Biochemist: What surface of the target does the binder cover?

Structural biologist: A patch of helices and loops, with a hydrophobic stretch flanked by charged side chains. The target is a bacterial DUF4325 domain-containing protein, and the binder is a 90-residue minibinder. Every structure and effect on binding here comes from computation, not experiment.

Biochemist: These are the sequences.

Target: MTVTYKIQQFTKTSKQLSTRVLADTIADKIKSDQDSVDFTDVEMISSAFADELVFKLKEKDVNFHKVVLNPNQDVRTIFQIVNKRRSKLLKVN

Starting binder: DPVLDALDDLILSFEDNEAYANLEFELVRLFRRYVNGRLARSDLRELVRIAAERAAAGEDPDEIAADIRRLGLRLARRYADEHGIPFDPN

Predicted starting complex, target first:
Amino acid sequence: MTVTYKIQQFTKTSKQLSTRVLADTIADKIKSDQDSVDFTDVEMISSAFADELVFKLKEKDVNFHKVVLNPNQDVRTIFQIVNKRRSKLLKVN
Amino acid sequence: DPVLDALDDLILSFEDNEAYANLEFELVRLFRRYVNGRLARSDLRELVRIAAERAAAGEDPDEIAADIRRLGLRLARRYADEHGIPFDPN
Repeated sequence: MTVTYKIQQFTKTSKQLSTRVLADTIADKIKSDQDSVDFTDVEMISSAFADELVFKLKEKDVNFHKVVLNPNQDVRTIFQIVNKRRSKLLKVN
Repeated sequence: DPVLDALDDLILSFEDNEAYANLEFELVRLFRRYVNGRLARSDLRELVRIAAERAAAGEDPDEIAADIRRLGLRLARRYADEHGIPFDPN
């Protein structure tokens, strides 16, 4: 029922996550709010990665806040920036 | 906080372009330094202004990122020295 994935299952370069392709690969594995991804070793993410992940999870009615475990301060900052923009523009695009 | 709003707006202005990933990483590091009391507000404002101007001028974002990293480290070290706190290079 509940699956926790490690970032290392998706990429060897777990410290900085920068691409939409990687975000798509991760999102494809997440079936529900009960699944999660452990960001313990992730030092930084790009807005491209974060935006794609948030977008793809939202398409599935999955709350990314429940999926992303153990984000450091820098990772949280990017997610907050991207999520704030998405919330403002969601009704139009 | 207007300086943090300016930083947020700058990152968003890159329109999630993967070419800007490294510049975003350096700007987020500056954000963290400032909110954790490791960088002066005026220095953050100046670094955001510099990054915004060079990006608008069409400079290579990786070159901007390298310069922001170097400047940010120097300013964070100065701040730590001035305030008698240990310097954190991360």

Each candidate edits the parent, meaning the best binder so far. How do aspartate 8 to tyrosine and glutamate 63 to lysine together affect the bound state?

Structural biologist: Asp8, in the binder's first helix, touches target Ile81 and forms a salt bridge with Lys84. Glu63, in the fourth, has no steady contact. The bound state is predicted to be stabilised, so this becomes the parent. Tyr8 keeps Ile81 without the salt bridge, and Lys63 makes no lasting contact. Binder Ile11 and Glu15 gain backbone hydrogen bonds and Leu12 reaches target Val82, though binder Asp16 loses some contacts. The helix may sit better, but neither edit can take sole credit.

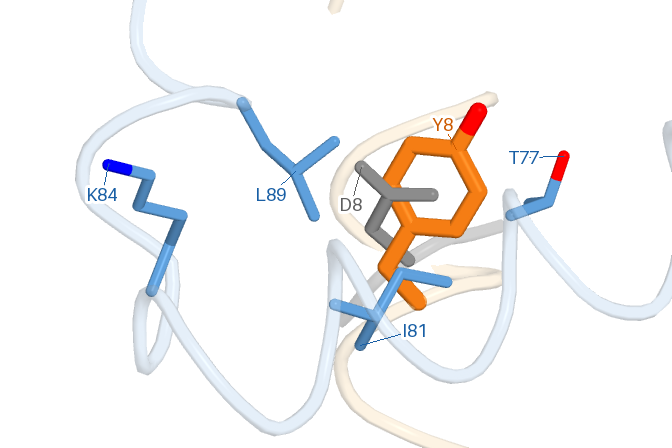
Aspartate 8 to tyrosine near target Ile81 and Lys84, with the old side chain gray, the new one orange and target residues blue. Only one of the repeated predictions is pictured each time, with dashes for its possible hydrogen bonds; some don't hold up in repeat predictions, and the text doesn't count them.

Biochemist: Which way does binding move with alanine 21 to valine plus arginine 32 to isoleucine?

Structural biologist: Both are in the second helix. Ala21 grazes target Ser18 and Ser46, while Arg32 touches Gln73, pairs with Asp74 and hydrogen-bonds to Thr77. Predicted binding moves sharply downward. The binder shifts, Val21 has no steady contact, and Ile32 merely rests against target Gln73 and Asp74. Losing arginine's polar bonds is a plausible cause, though valine may contribute.

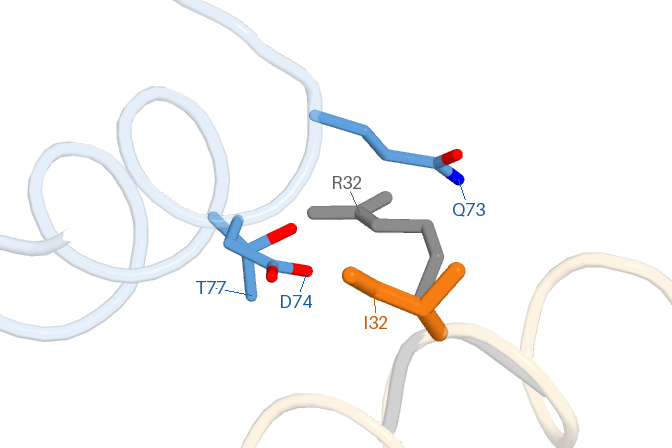
Arginine 32 to isoleucine near target Gln73, Asp74 and Thr77, with the old binder superimposed on the new pose.

Biochemist: With arginine 32 to lysine alone, does the binder hold on differently?

Structural biologist: Arg32 has those same three partners. The modelled hold is much weaker. Lys32 retains the salt bridge to target Asp74 but loses Gln73 and Thr77. Charge alone seems insufficient, perhaps because arginine's broad guanidinium group can engage several neighbours at once.

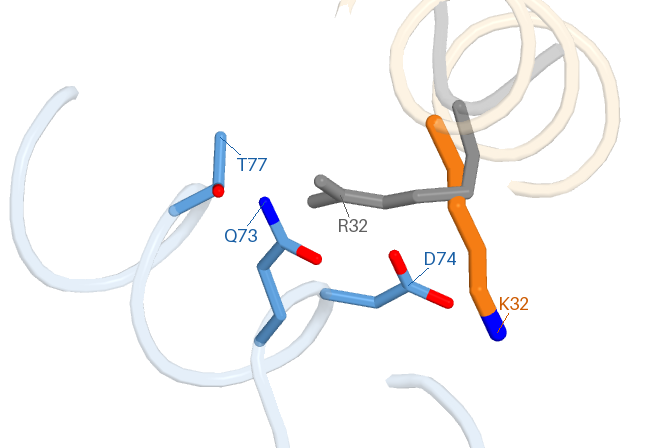
Arginine 32 to lysine beside target Gln73, Asp74 and Thr77.

Biochemist: Does aspartate 9 to serine gain or lose affinity?

Structural biologist: Asp9, in the first helix, has no steady target contact. Predicted affinity is conserved. Ser9 has none either, which probably explains the indifference.

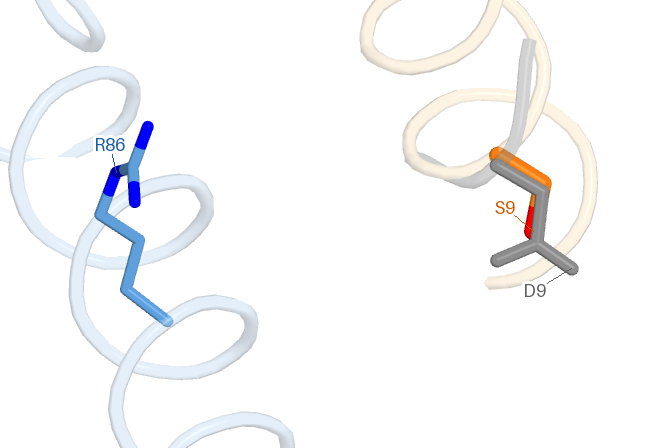
Aspartate 9 to serine, shown with target Arg86.

Biochemist: Your verdict on isoleucine 11 to leucine with arginine 32 to alanine?

Structural biologist: Ile11 lies against target Ile78 and makes a backbone hydrogen bond with Ser47, while Arg32 engages Gln73, Asp74 and Thr77. The prediction is strongly detrimental. No reliable bound arrangement emerges, so there are no new contacts to read. Stripping away arginine's side chain could suffice, given the lysine result, but leucine's share is unknown.

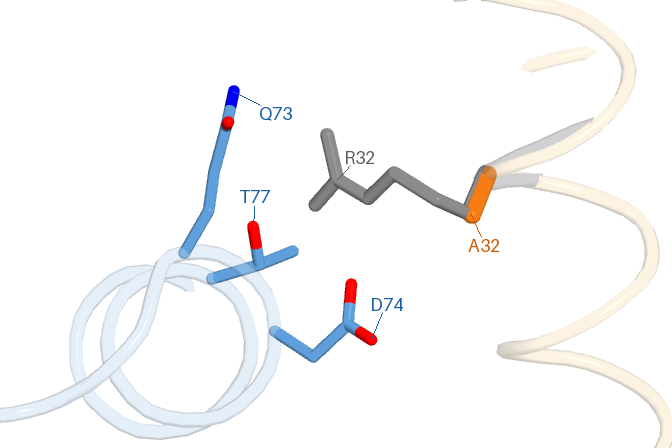
Arginine 32 to alanine, superimposed on the parent's pose near target Gln73, Asp74 and Thr77.

Biochemist: Is aspartate 16 to glutamate a good or bad idea for binding?

Structural biologist: Asp16, in the loop between the binder's first two helices, forms a salt bridge with target Arg20. Predicted binding holds steady. Glu16 preserves the bridge and approaches the like charge of target Asp51, at no evident net cost.

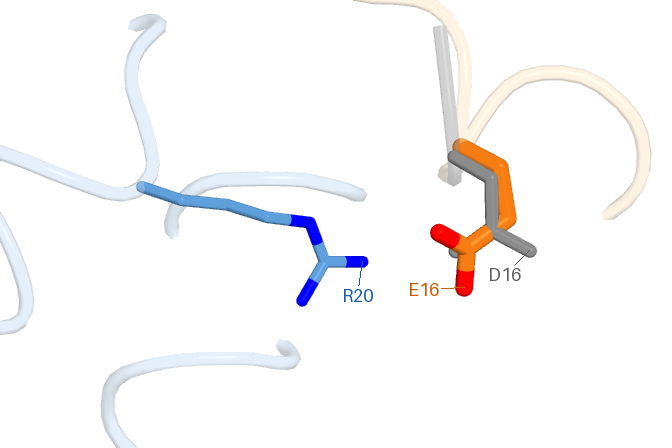
Aspartate 16 to glutamate beside target Arg20.

Biochemist: What does aspartate 16 to leucine do to the bound state?

Structural biologist: It replaces that same partner of target Arg20. The computed stability is essentially unaltered. The binder shifts, and Leu16 makes a backbone hydrogen bond with Arg20 and touches target Asp51 and Arg85. Some first-helix contacts disappear, while binder Ala21 and Phe25 meet target Ser18. The salt bridge appears replaceable.

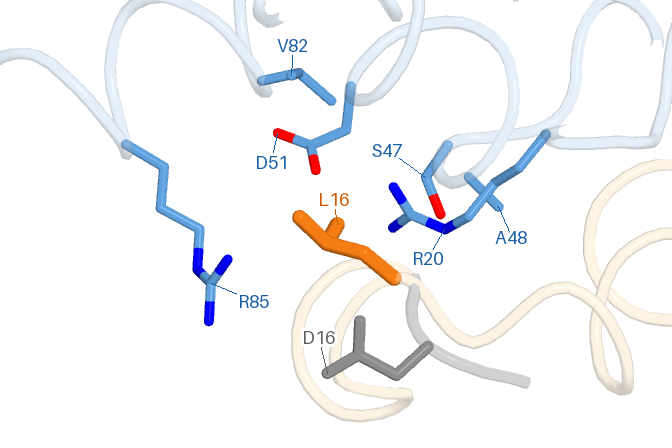
Aspartate 16 to leucine among target Arg20, Asp51 and Arg85.

Biochemist: In which direction does phenylalanine 25 to tryptophan take binding?

Structural biologist: Phe25, in the second helix, nestles against target Gln16, Met44, Ile45 and Ser46. Predicted binding deteriorates steeply. Trp25 keeps only Met44, and the first helix loses several contacts despite a new salt bridge from binder Glu15 to target Arg20. The larger ring probably cannot fit between these target loops.

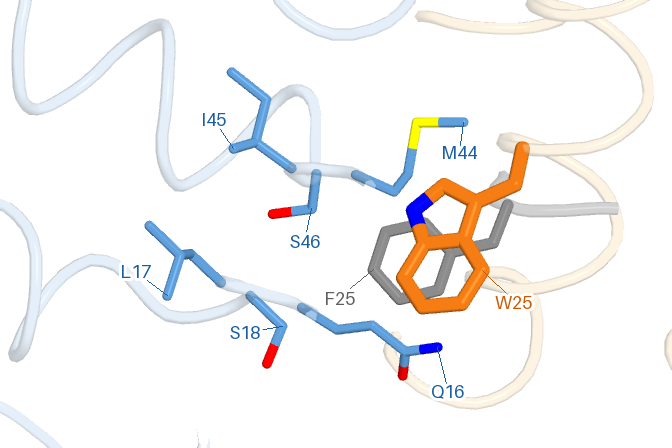
Phenylalanine 25 to tryptophan near target Gln16, Met44, Ile45 and Ser46.

Biochemist: Does leucine 12 to lysine change the binder's hold?

Structural biologist: Leu12, in the first helix, touches target Ile81 and Val82. The predicted hold is much as before. Lys12 keeps Ile81, presumably through its hydrocarbon stem. Binder Ile11 also reaches Ile81, which may offset the loss of Val82.

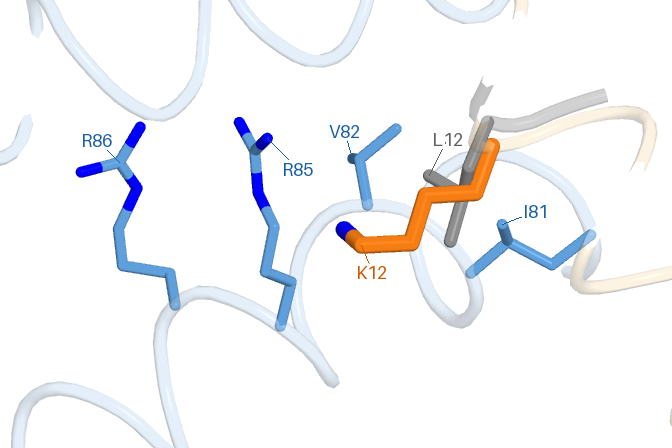
Leucine 12 to lysine near target Ile81, Val82 and Arg85.

Biochemist: Is affinity gained or lost with glutamate 15 to isoleucine?

Structural biologist: Glu15, at the end of the first helix, makes a backbone hydrogen bond with target Arg20, touches Ser47 and pairs with Arg85, but sits near negatively charged Asp51. The candidate gains predicted affinity and becomes the parent. Ile15 keeps the backbone bond and fits against target Ser47, Asp51 and Arg85. Relieving repulsion and adding nonpolar contact probably outweigh the lost salt bridge, along with the loss of binder Ile11's hydrogen bond and Leu12's contact with target Val82.

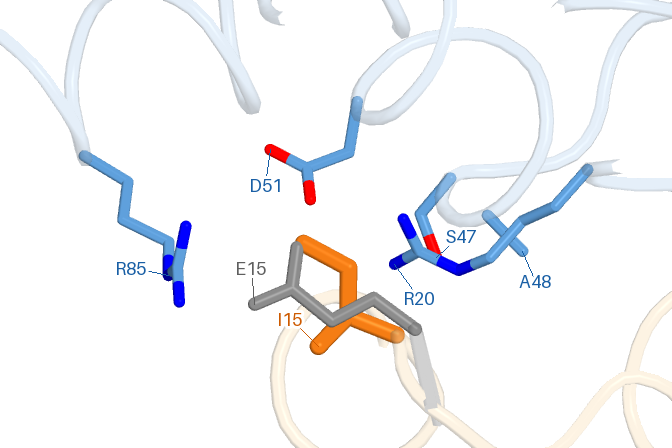
Glutamate 15 to isoleucine among target Arg20, Ser47, Asp51 and Arg85.

Biochemist: How do you judge tyrosine 8 to aspartate?

Structural biologist: Tyr8 leans on target Ile81, and this edit restores the starting residue. The prediction is neutral. Asp8 also touches Ile81, so the ring seems dispensable with binder Ile15 present. That does not settle which edit drove the first candidate's gain. Tyr8 stays.

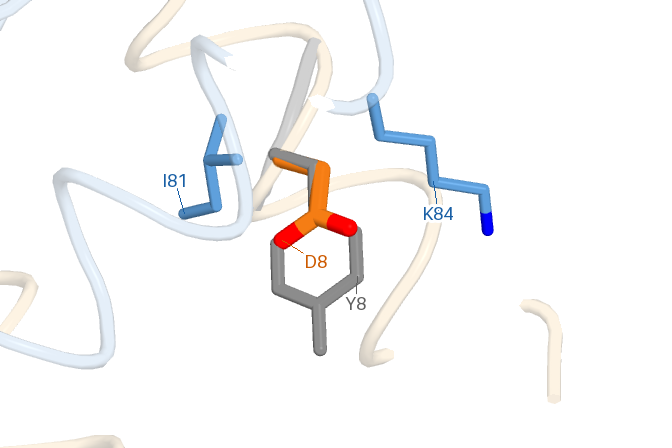
Tyrosine 8 to aspartate near target Ile81 and Lys84.

Biochemist: Are aspartate 16 to tyrosine and valine 28 to glutamine good or bad together?

Structural biologist: Asp16 pairs with target Arg20, and Val28, in the second helix, sits against Asp74, Thr77 and Ile78. They are very bad for predicted binding, and the model finds no convincing placement. Since position 16 has tolerated other residues, I suspect the longer, polar glutamine in a snug, partly hydrophobic site, but tyrosine could also be responsible.

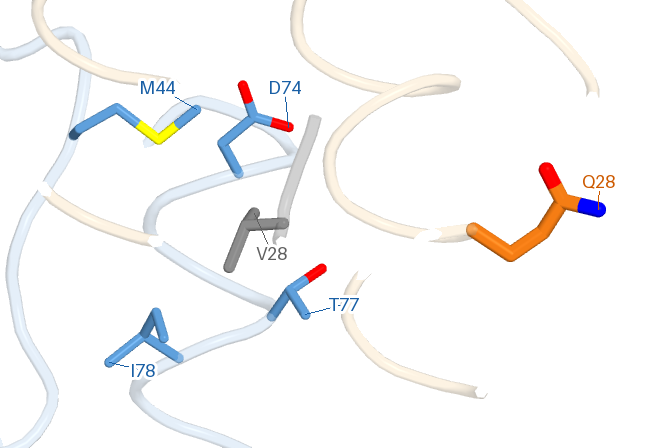
Valine 28 to glutamine, superimposed on the parent's pose near target Asp74, Thr77 and Ile78.

Biochemist: How does aspartate 16 to glutamate affect the bound state with Ile15 in place?

Structural biologist: Asp16 still pairs with target Arg20. The modelled bound state is about as stable as before. Glu16 again keeps the bridge and nears target Asp51, so the extra length appears to offer nothing.

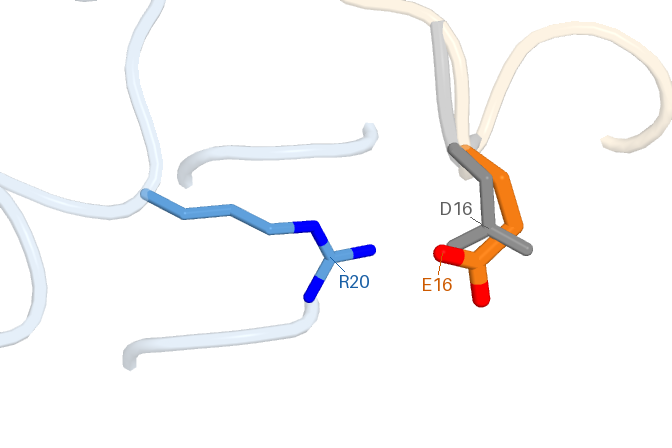
Aspartate 16 to glutamate in the Ile15 parent, beside target Arg20.

Biochemist: Does binding go up or down with alanine 21 to glutamine?

Structural biologist: Ala21 only brushes target Ser18 and Ser46. Predicted binding goes down. Gln21 hydrogen-bonds to the backbone of Ser18 and touches Ser46, but binder Ile11 loses target Ile78, and binder Ile15 loses target Arg20 and Arg85. The added bulk may unseat the first helix, costing more than the new bond provides.

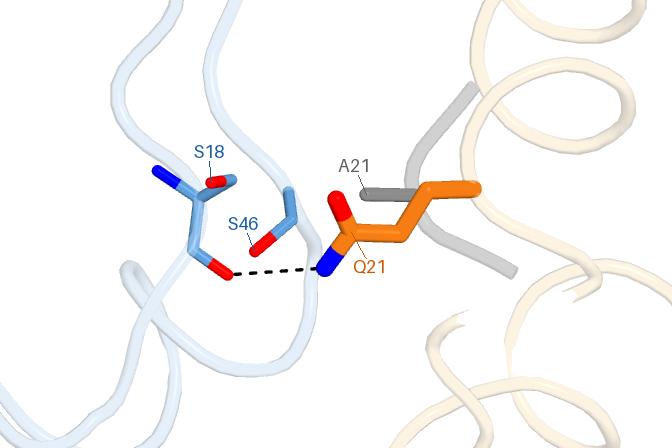
Alanine 21 to glutamine beside target Ser18 and Ser46.

Biochemist: Is the hold any different with leucine 12 to isoleucine?

Structural biologist: Leu12 now contacts target Ile81 and Arg85. The computed hold hardly changes. Ile12 meets the same two residues, suggesting that branching matters little here.

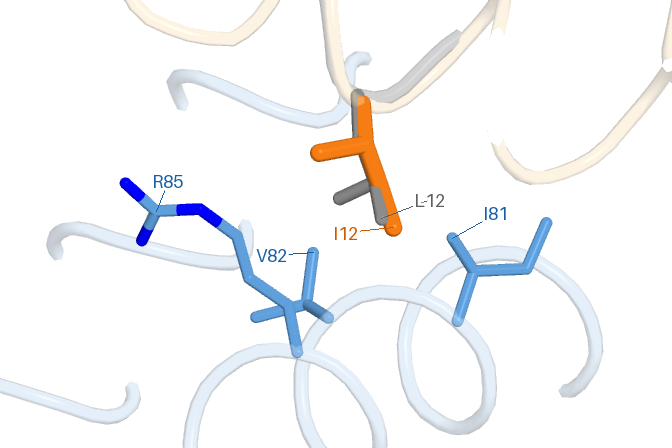
Leucine 12 to isoleucine near target Ile81 and Arg85.

Biochemist: Does leucine 12 to phenylalanine raise or lower affinity?

Structural biologist: Again the starting contacts are target Ile81 and Arg85. Expected affinity stays level. Phe12 leaves Ile81 and lies against target Arg85, Arg86 and Leu89. Binder Asp9 gains a salt bridge to Arg85, while binder Ile15 trades Arg85 for Val82. This edge seems to accommodate several comparable arrangements.

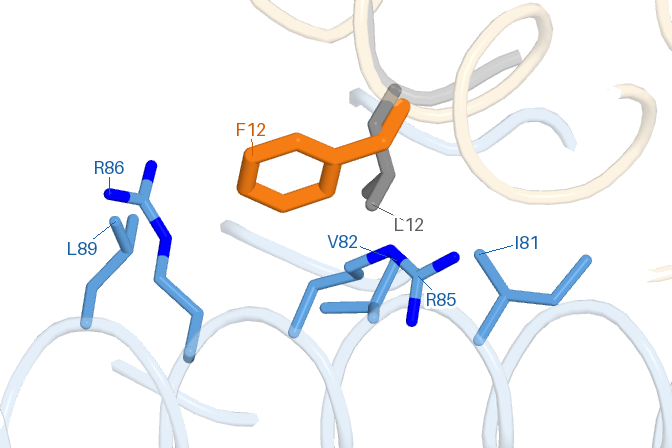
Leucine 12 to phenylalanine near target Ile81, Arg85, Arg86 and Leu89.

Biochemist: What is the verdict on tyrosine 8 to aspartate with valine 28 to isoleucine?

Structural biologist: Tyr8 touches target Ile81, and Val28 touches Asp74, Thr77 and Ile78. The pair is predicted to be neutral. Asp8 retains Ile81, Ile28 swaps Thr77 for target Met44, and binder Ile11 loses target Ile78. Since the position 8 edit is neutral alone, a slightly larger hydrophobic residue appears acceptable at 28.

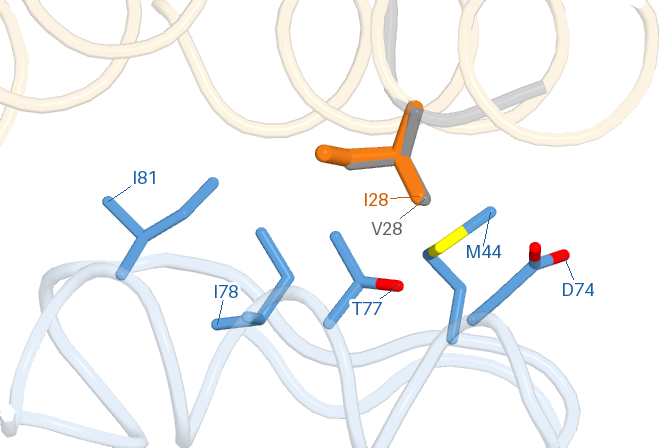
Valine 28 to isoleucine among target Met44, Asp74, Thr77 and Ile78.

Biochemist: Is glutamate 18 to aspartate with alanine 21 to methionine a good or bad idea?

Structural biologist: Glu18, early in the second helix, touches target Thr19 and hydrogen-bonds to the backbone of Arg20. Ala21 skims target Ser18 and Ser46. Predicted binding drops. Asp18 makes no steady contact, probably being too short, and Met21 still only skims the serines. Binder Asp9 gains a salt bridge to target Lys88, but binder Ile11 and Ile15 each lose a contact. Either edit could contribute.

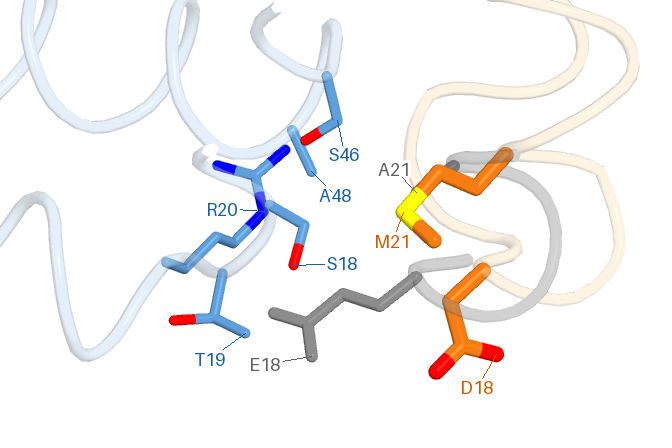
Glutamate 18 to aspartate and alanine 21 to methionine near target Ser18, Thr19, Arg20 and Ser46.

Biochemist: How does the bound state respond to isoleucine 11 to tyrosine with glutamate 18 to glutamine?

Structural biologist: Ile11 rests on target Ile78, and Glu18 engages Thr19 and the Arg20 backbone. The prediction is a large destabilisation. Gln18 preserves its contacts. Tyr11 keeps Ile78 and hydrogen-bonds to the backbones of target Ile45 and Ser47, yet binder Val28 and Phe31 lose target Thr77, and binder Arg32 loses target Gln73. The ring may lever the second helix away, although the edits are not separated.

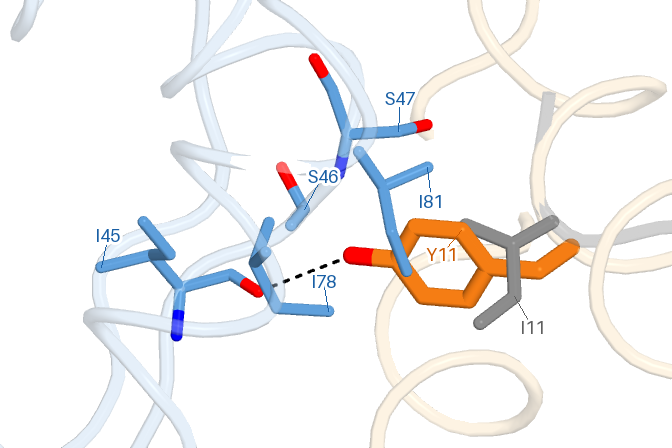
Isoleucine 11 to tyrosine near target Ile45, Ser47 and Ile78.

Biochemist: Which design is best overall?

Structural biologist: The parent carrying aspartate 8 to tyrosine, glutamate 15 to isoleucine and glutamate 63 to lysine. It is predicted to bind better than the start, with a confidently modelled interface.

Final binder: DPVLDALYDLILSFIDNEAYANLEFELVRLFRRYVNGRLARSDLRELVRIAAERAAAGEDPDKIAADIRRLGLRLARRYADEHGIPFDPN

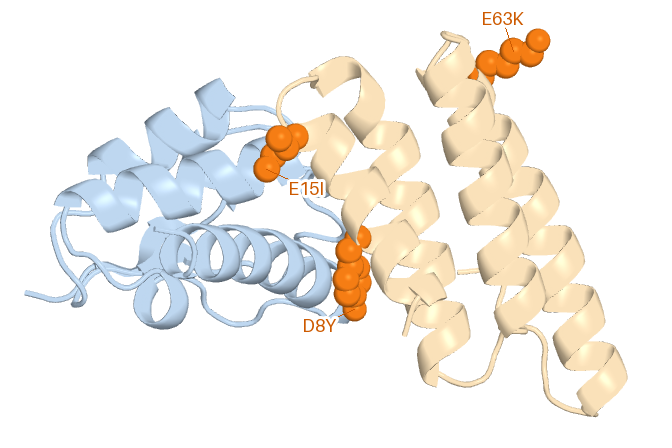
The final complex, with the target pale blue, the binder pale orange and side chains that differ from the start as orange spheres.

Biochemist: So what does this target want from a binder?

Structural biologist: The predictions favor a closely fitted second helix, with phenylalanine at 25 against target Met44 to Ser46, and arginine at 32 beside target Gln73 and Asp74. Valine or isoleucine suits 28, over target Ile78, and small alanine suits 21. Binder Glu18 reaches the backbone of target Arg20, which seems to require its length. Binder Glu24 hydrogen-bonds to target Ser47 and binder Asn36 to target Gln73, though neither is varied here.

In the first helix, they favor isoleucine over glutamate at 15, beside target Asp51, and keeping isoleucine at 11, although its replacements come only in paired edits. Binder positions 8, 9, 12 and 16 are more forgiving.

They argue against replacing binder Arg32, even with lysine, against extra bulk at 21 or 25 and, less certainly, against a polar residue at 28. A new hydrogen bond seems a poor trade when it disturbs the seating of either helix.